# Minibinder design against CheD

The target is the probable chemoreceptor glutamine deamidase CheD from Pseudomonadota.

Target sequence: MTRLKDLMDIFLQPGELFVGDAAFQIRTILGSCVSITLWHPQACVGGMSHFLLPTRTEPVAAQVLDGRYGDEALRWMMKDLKAAGINPRQCQAKIFGGGNMFPDQMRASAITVGQRNGEAARLMLQNQGIEVLSESLFGVGHRQIIFNVSNGDVWSRQIRPSQLEVAAEIAAERCSS

Starting binder: MDEFEEMFQKMNSKEFKEYLDKLSFDDIIEAYELLKEYKEKTKNKKYKKKFSELIDIIREAYQ

A model of the two together, with the target as the first chain:
């Protein structure tokens, strides 16, 4: 059995994604951002993304994909899976993130960036015909995510933010565009 | 004999949750992997059931 400590460690910054085989574990930390994991259960090949916004606000003529946008991150992961000989529609998906770092300041009628990201992930996977096995979305605080590609396990822990983490998340959200 | 295996054999669910509360996230996942190994290895039906119960606690909380 492959132990967590025996795997090659990939840490995703916002806007990054990675597709790898059973030698890898993929980690990230999510505030209002969302990760999609895709895993092929026979090949033990999979990927994870860390996207910030559902889609671009302006059309782009170039074919360069940008992992900061959920629709493009999913297309990029599917492209990399196909290049590895994997049919993405045979993968199992899980969705994580979309947390609320400002629970005391949110109006009941306001849709957070996290909510938009989580709902977009659901729709994009449904539109691609990819089965979503589980979700860990929304709630208060950031998430630590660890995806073990060797067996498909995805671990998630949600932690209520410290004041320092809240300030950093506010800055990141204000810089996203 | 493995000290962790003996310790897990004796824990009830409350004691195990308190134990997990003291661990880092990586150590929680390591405990899960150890429990799976102990469950596969043991020939004792009582201990196999115990390890399954502890595994389920971790899965419910973190997967």
């Amino acid at each position: 059995m492959t132990r967590l400590k025996d795997l090659m460690d990939i840490f995703l910054q916002p806007g990054e994604l990675f597709v790898g085989d059973a030698a890898f574990q993929i980690r990230t930390i999510l505030g209002s951002c969302v990760s999609i994991t895709l895993w092929h259960p026979q090949a033990c090949v999979g990927g994870m993304s860390h996207f910030l916004l559902p889609t671009r606000t302006e059309p782009v003529a170039a074919q360069v994909l940008d992992g900061r946008y959920g629709d493009e991150a999913l297309r990029w992961m599917m492209k990399d899976l196909k290049a590895a000989g994997i049919n993405p529609r045979q993968c199992q998906a899980k969705i994580f993130g979309g947390g609320n770092m400002f629970p005391d300041q949110m109006r009941a009628s306001a849709i957070t960036v996290g909510q938009r990201n989580g709902e977009a992930a659901r729709l994009m996977l449904q539109n691609q015909g990819i089965e979503v096995l589980s979700e860990s979305l929304f709630g208060v605080g950031h998430r630590q995510i660890i995806f073990n590609v060797s067996n498909g396990d995805v671990w998630s822990r949600q932690i209520r933010p410290s004041q320092l983490e809240v300030a950093a998340e506010i800055a990141a959200e204000r810089c996203s565009s | 004999m493995d000290e962790f295996e003996e310790m897990f054999q004796k824990m009830n669910s409350k004691e195990f949750k308190e134990y997990l509360d003291k661990l880092s996230f990586d150590d929680i996942i390591e405990a899960y992997e150890l429990l799976k190994e102990y469950k596969e290895k043991t020939k004792n039906k009582k201990y196999k059931k115990k390890f399954s119960e502890l595994i389920d606690i971790i899965r419910e909380a973190y997967q």

All structures and outcomes here were predicted computationally, and none has been tested by experiment.

## Binder helix 3 and the target's strands

Trial 1 made F25Y, E40K and Y47S, and predicted binding was greatly reduced. Binder F25 had rested against target Q144, I146, W155, S156 and R157, while the other two positions had no stable contact. The variant could not be placed reliably. An added hydroxyl may suit that site poorly, or losing Y47 may have loosened the binder's fold.

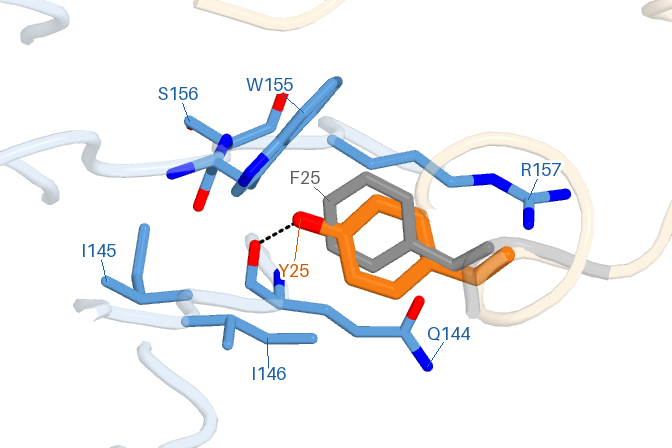
F25Y beside target Q144, I146, W155 and R157, with the old side chain gray, the new one orange and target residues blue. Throughout, dashed lines are the polar contacts of just the one model drawn; some don't hold up in repeat predictions, and the text doesn't count them.

Trial 2 combined Y32F, E33K and E37K and ranked worse. Binder F32 still lay against target W155, and K33 removed a like-charge pairing with target D153. However, K37 gave up a salt bridge to target R3, and binder I29 left target I146. Two new lysines near an arginine were plausibly unfavorable.

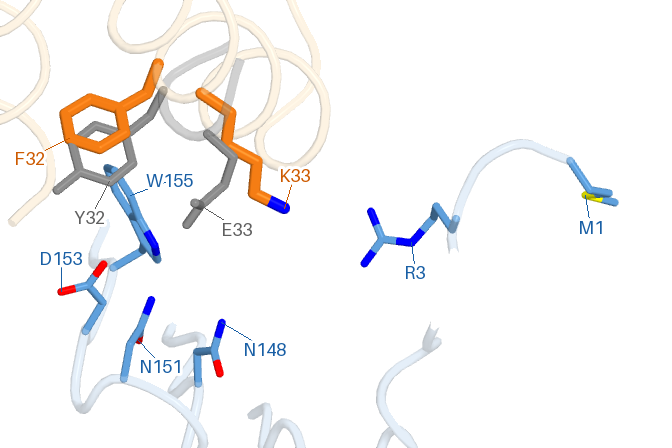
E33K and Y32F with target M1, R3, D153 and W155.

Trial 3, F25L with Q63L, was predicted to improve binding. Binder L25 kept the phenylalanine's contacts except target S156. L63 traded a hydrogen bond to target D153 for packing against it and stayed on target W155. Binder L23 gained a backbone hydrogen bond to target R157, and binder E33 no longer sat close to target D153. The smaller leucine at 25 may have let the binder settle better, though neither edit was tested alone. This design became the reference.

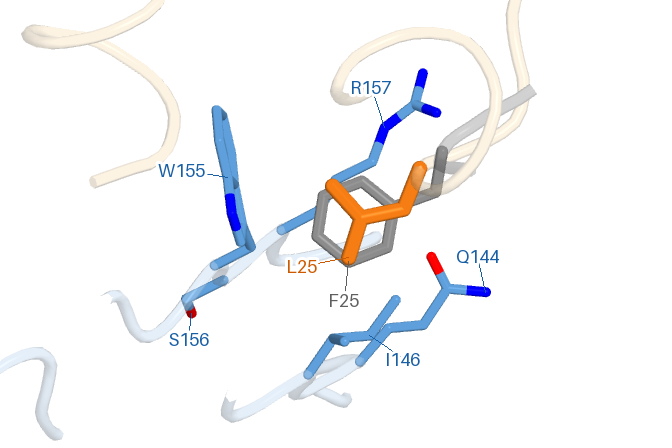
F25L among target Q144, I146, W155, S156 and R157.

With S24E, D26W and L63V in trial 4, the modelled interaction got weaker. Binder W26 spread over target L4, Q25, R27 and I146 but sacrificed the aspartate's salt bridge to target R27, and binder I29 lost target I146. E24 only grazed the target, and V63 kept the leucine's partners. New salt bridges from binder E30 to target R3 and binder R59 to target D153 apparently did not compensate.

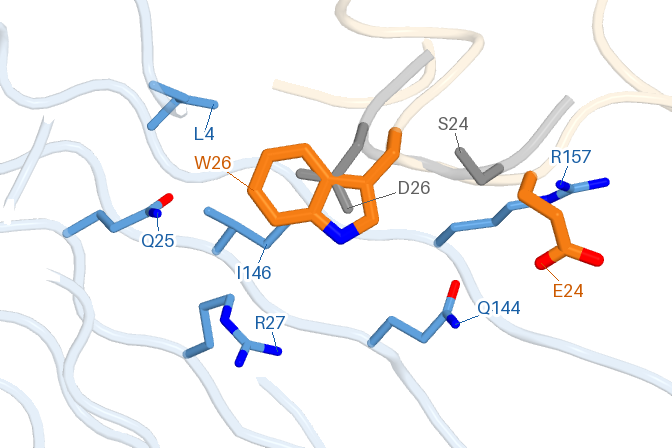
D26W and S24E near target L4, R27, Q144, I146 and R157.

## The binder's C-terminal end

Trial 5 introduced Y32R, I58L and L63M, leaving predicted binding essentially unchanged. All three binder positions stayed against target W155. R32 added a salt bridge to target D153, and binder D26 reached target L4. The new side chains seemed tolerated together, but the extra contacts brought no net gain, so the reference stayed.

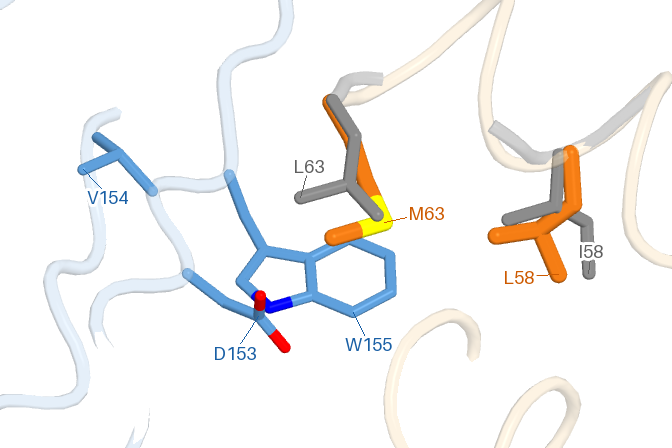
L63M and I58L next to target D153, V154 and W155.

Trial 6, E33W with L63F, was expected to be a much weaker binder. Binder position 33 went from brushing target M1 to covering M1 and target R3. F63 kept target D153 and W155, and binder E30 formed a salt bridge to target R3. These contacts do not explain the drop, although bulky rings may fit poorly beside the charged residues.

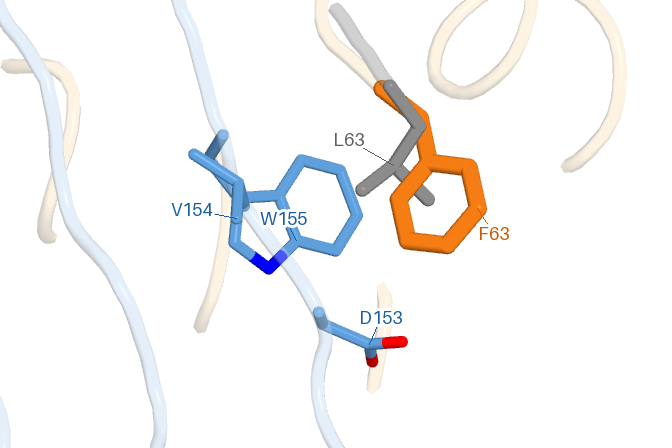
L63F against target D153, V154 and W155.

I28S, Y62F and L63Q, in trial 7, were predicted to impair binding. Binder F62 preserved the tyrosine's packing with target W155 and R157 and its backbone hydrogen bond to target S156. Q63 regained the hydrogen bond to target D153. The only contact lost was a faint one between binder I28 and target R157, so serine may instead have cost helix 3 some stability.

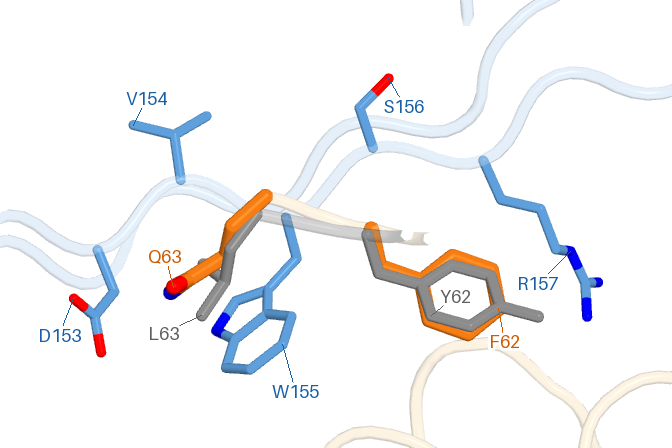
Y62F and L63Q along target D153, W155, S156 and R157.

Trial 8 carried I29V, E33F and L63Q and ranked far worse. The shorter binder V29 held target L4 and W155 but missed I146, and binder I58 came away from target W155. F33 leaned on target M1, while Q63 hydrogen-bonded to target D153. Thinner packing around the tryptophan and another aromatic at 33 were both possible causes.

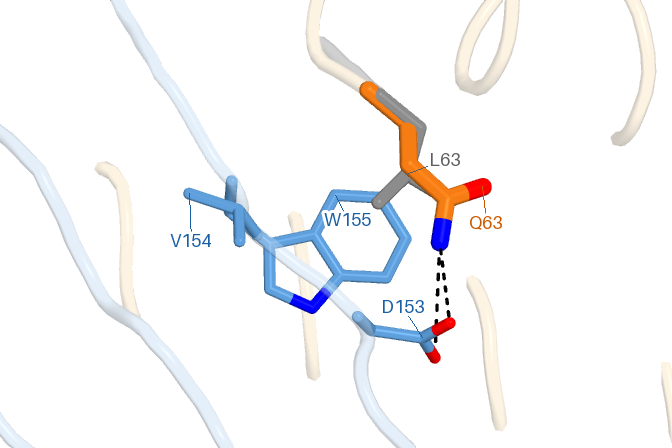
L63Q beside target D153, V154 and W155.

In trial 9, L20F, D26E and L63F sharply reduced predicted binding. No dependable binding mode emerged. Binder L20 had been at the fringe of target R157, D26 had paired with target R27, and L63 had lain against target D153 and W155. Phenylalanine at 63 had also featured in trial 6, which cast suspicion on it without isolating it.

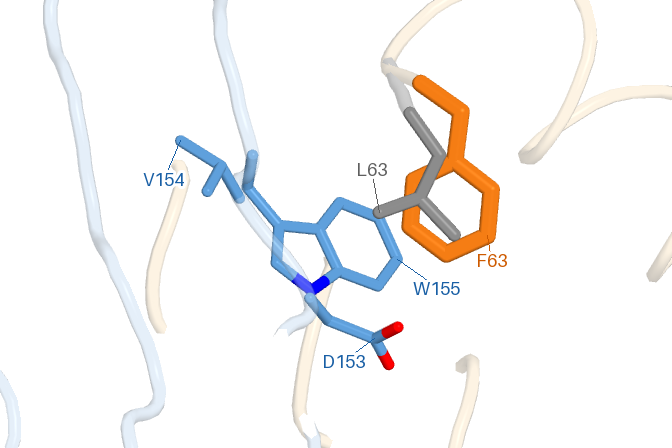
L63F with target D153, V154 and W155.

## The rim and the binder's outer positions

Trial 10 made D21K, L23M and A61F, and the modelled interaction weakened. Binder D21 had made a backbone hydrogen bond to target R157, whereas K21 only skimmed it, perhaps because the two positive charges repelled. M23 kept its own backbone bond to that arginine, and F61 gained no more than the alanine's slight touch on target S156.

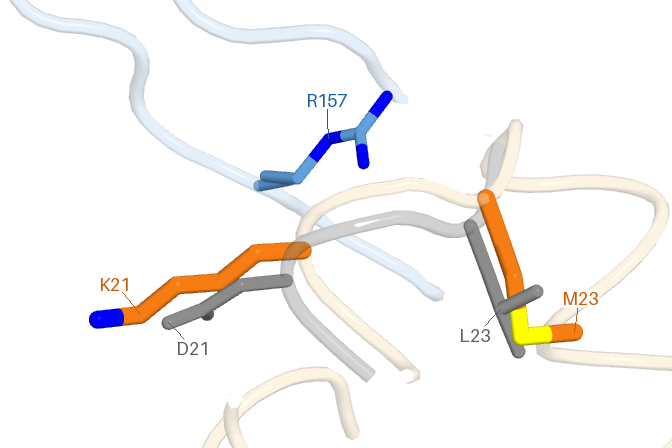
L23M and D21K near target R157.

Trial 11 made F4K, E15D and K49R, and predicted binding improved. None of these binder positions, in helices 1, 2 and 4, held a stable target contact before or after. The interface therefore offered no explanation, though an effect on the binder's fold or overall charge was possible. All three edits entered the reference.

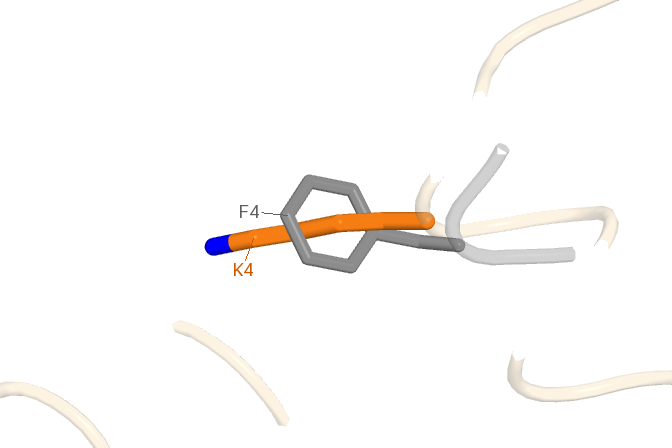
F4K, with no target residue close enough to be drawn.

With K17R, K36R and L63Q, trial 12 was expected to be a stronger binder. Binder R36 reached target M1, which the lysine in the reference had not held, while R17 stayed off the target. Q63 restored the hydrogen bond to target D153 and kept its packing there and on W155. Binder E33 also gained a hydrogen bond to the backbone of target L4. Better anchoring at both edges was a plausible reason, but Q63 had also appeared in designs that ranked worse. This became the new reference.

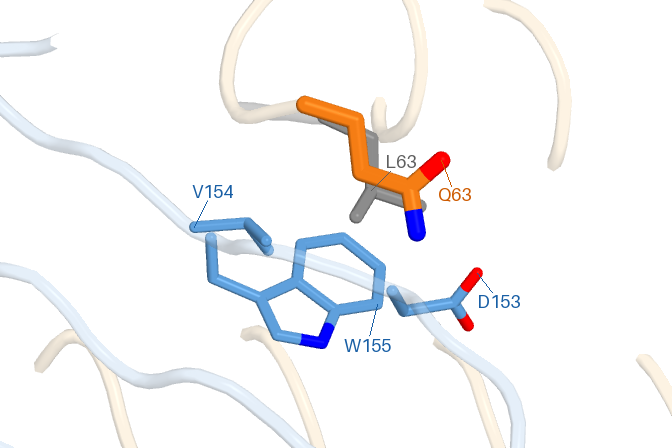
L63Q alongside target D153, V154 and W155.

## Around target W155

Trial 13, with I29W, Y32N and L34D, ranked worse. Binder W29 kept the isoleucine's partners, added target L7 and N148, and hydrogen-bonded to the backbone of target T2. N32 remained on target W155, and D34 formed a salt bridge with target R3. Despite these and other gains, the hydrogen bonds from binder E33 to target L4 and binder Q63 to target D153 disappeared. The large indole may have shifted the binder, or burying less of L34's helix face may have hurt the fold.

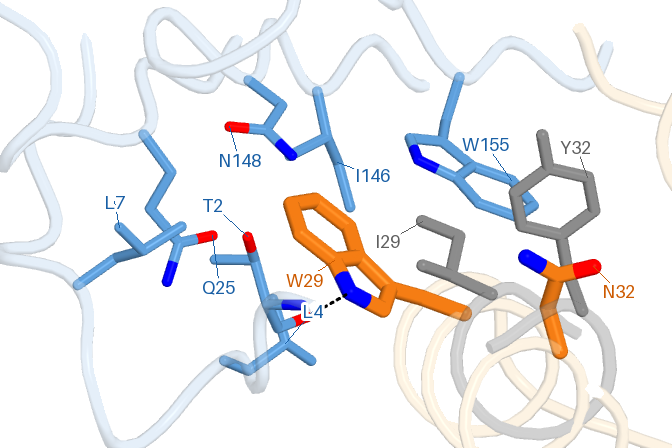
I29W and Y32N among target T2, L4, L7, I146, N148 and W155.

After I29V, S52A and Y62F in trial 14, predicted binding was about the same, and the reference was kept. Binder V29 again missed target I146, F62 reproduced the tyrosine's contacts, and A52 stayed off the target. This suggested that the Y62 hydroxyl was dispensable and that I29V alone did not account for trial 8.

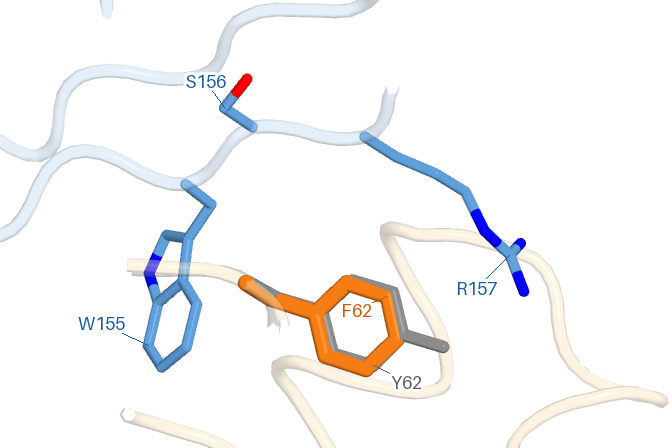
Y62F against target W155, S156 and R157.

Trial 15 brought together L23W, Y32L and E40I and was predicted to impair binding severely. Binder L23 had supplied a backbone hydrogen bond to target R157, Y32 had covered target W155, and E40 had no stable partner. The variant found no well-defined position. Tryptophan might have distorted the loop before helix 3, but the cause remained unresolved.

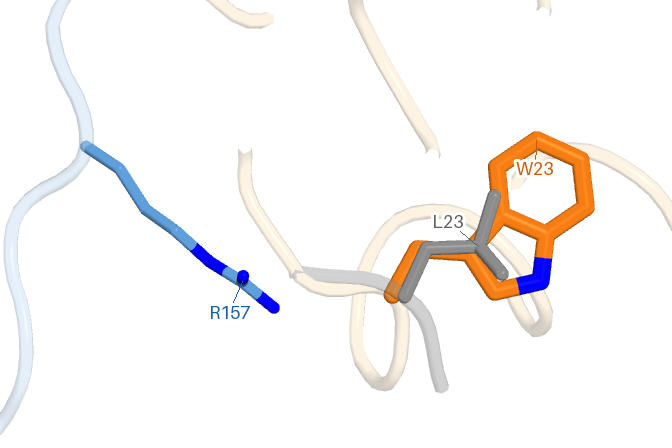
L23W near target R157, with the variant laid onto the earlier design's pose.

L25M and Y62V made the modelled interaction much weaker in trial 16. Binder M25 kept the leucine's partners and added target S156. V62 touched target D153 and W155 but lost R157 and the backbone bond to S156, which passed to binder A61. Binder Q63 left target D153 for a backbone bond with target K94, and binder I29 lost target I146. The binder's tail had apparently slipped by a residue, suggesting that an aromatic ring at 62 held it in register.

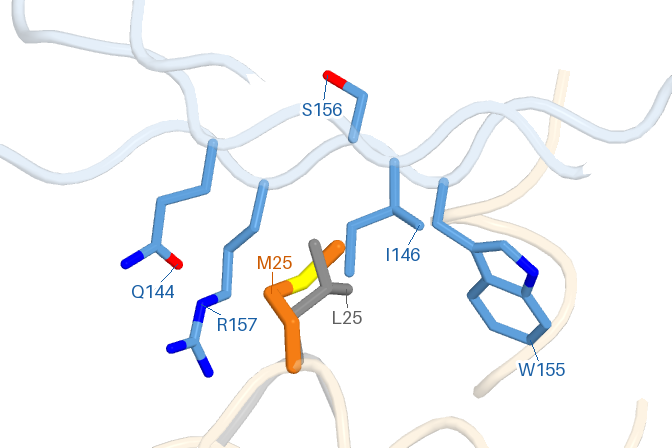
L25M among target Q144, I146, W155, S156 and R157.

## The flanks of the interface

In trial 17, E33Q, R36N and E40Q reduced predicted binding. Binder E33 had lain against target R3 and hydrogen-bonded to the backbone of target L4, whereas neutral Q33 only brushed L4. The shorter N36 lost target M1, Q40 made no stable contact, and binder Q63 stopped packing against target D153. A looser hold on the target's N-terminus was the likely cost.

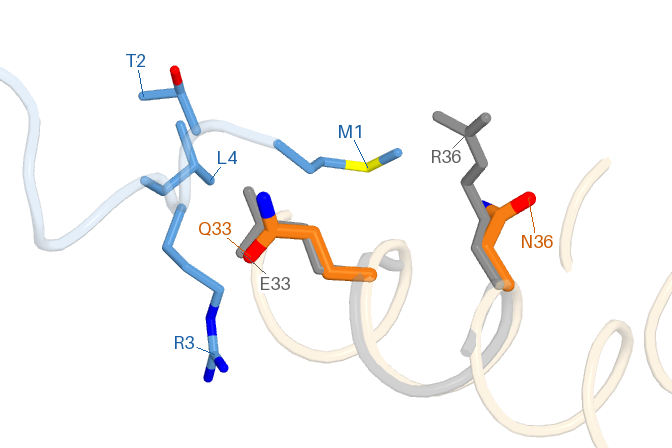
E33Q and R36N beside target M1, T2, R3 and L4.

Trial 18 made L20E, E33M and Y62D and ranked far worse. No trustworthy complex was obtained. Methionine at binder position 33 lacked the carboxylate that had bonded to the backbone of target L4. D62 replaced the ring on target W155 and R157 with a small acid, possibly repelled by target D153. Binder L20 had only skirted target R157, but a charge there could have disturbed the fold.

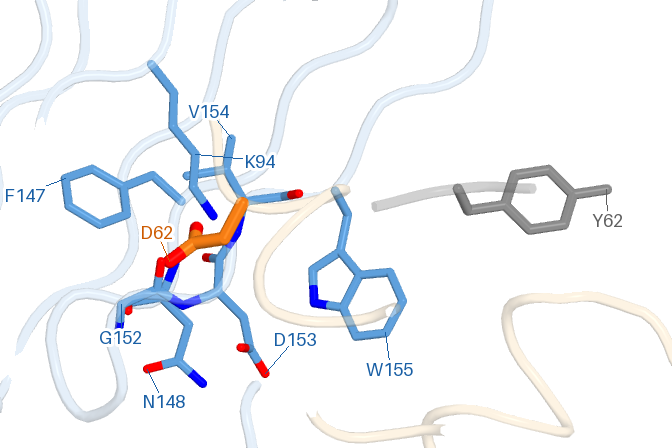
Y62D near target K94, D153, V154 and W155, with the variant laid onto the earlier design's pose.

Trial 19, with L20Y, E40I and Q63L, was expected to be a weaker binder. Binder L63 added packing with target V154 but forfeited the hydrogen bond to target D153, and binder I29 lost target I146. Y20 lost its light touch on target R157, and I40 only grazed target M1. Since Q63L had been part of the gain in trial 3, its effect probably depended on the accompanying edits.

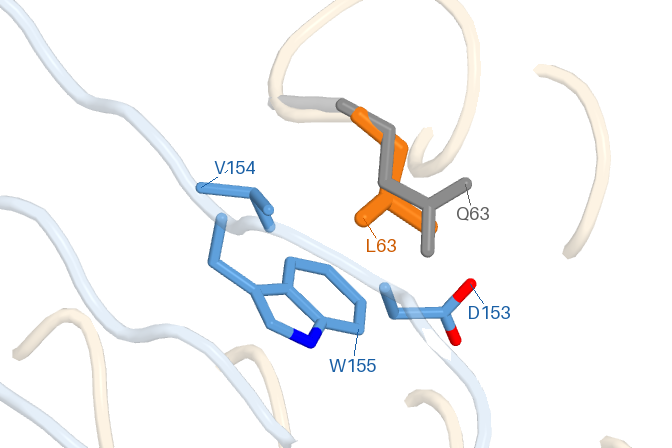
Q63L beside target D153, V154 and W155.

## The resulting design

The best design came from trial 12. It carried F4K, E15D, K17R, F25L, K36R and K49R, with position 63 back at glutamine. It ranked far better than the start, and its interface was predicted with confidence.

Final binder: MDEKEEMFQKMNSKDFREYLDKLSLDDIIEAYELLREYKEKTKNKKYKRKFSELIDIIREAYQ

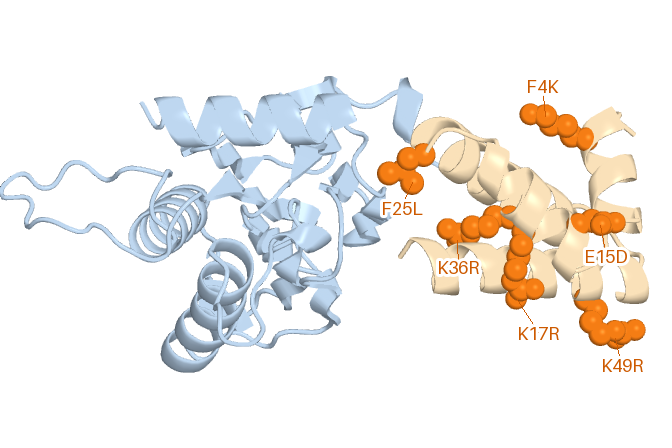
The final complex, with the target pale blue, the binder pale orange and side chains that differ from the start as orange spheres.

## What CheD wants from a binder

The predictions favored a nonpolar cover for target W155 and I146, built from binder L25, I29, Y32, I58 and Y62. Medium aliphatic side chains suited 25 and 29, and position 62 appeared to need an aromatic ring, either tyrosine or phenylalanine. Backbone hydrogen bonds from binder 62 to target S156 and binder 23 to target R157 accompanied this core.

At the rim, they favored acids at binder 26 and 37 for target R27 and R3, glutamate at 33 for the backbone of target L4, and arginine at 36 against target M1. Glutamine at 63 could hydrogen-bond to target D153, though leucine and methionine were also tolerated.

They disfavored designs that replaced E33, put positive charge near target R3 or R157, removed the ring at 62, or added large aromatics at 23, 26, 29 or 63. Additional contacts often brought no predicted gain. Because every trial combined edits, these preferences remain inferences.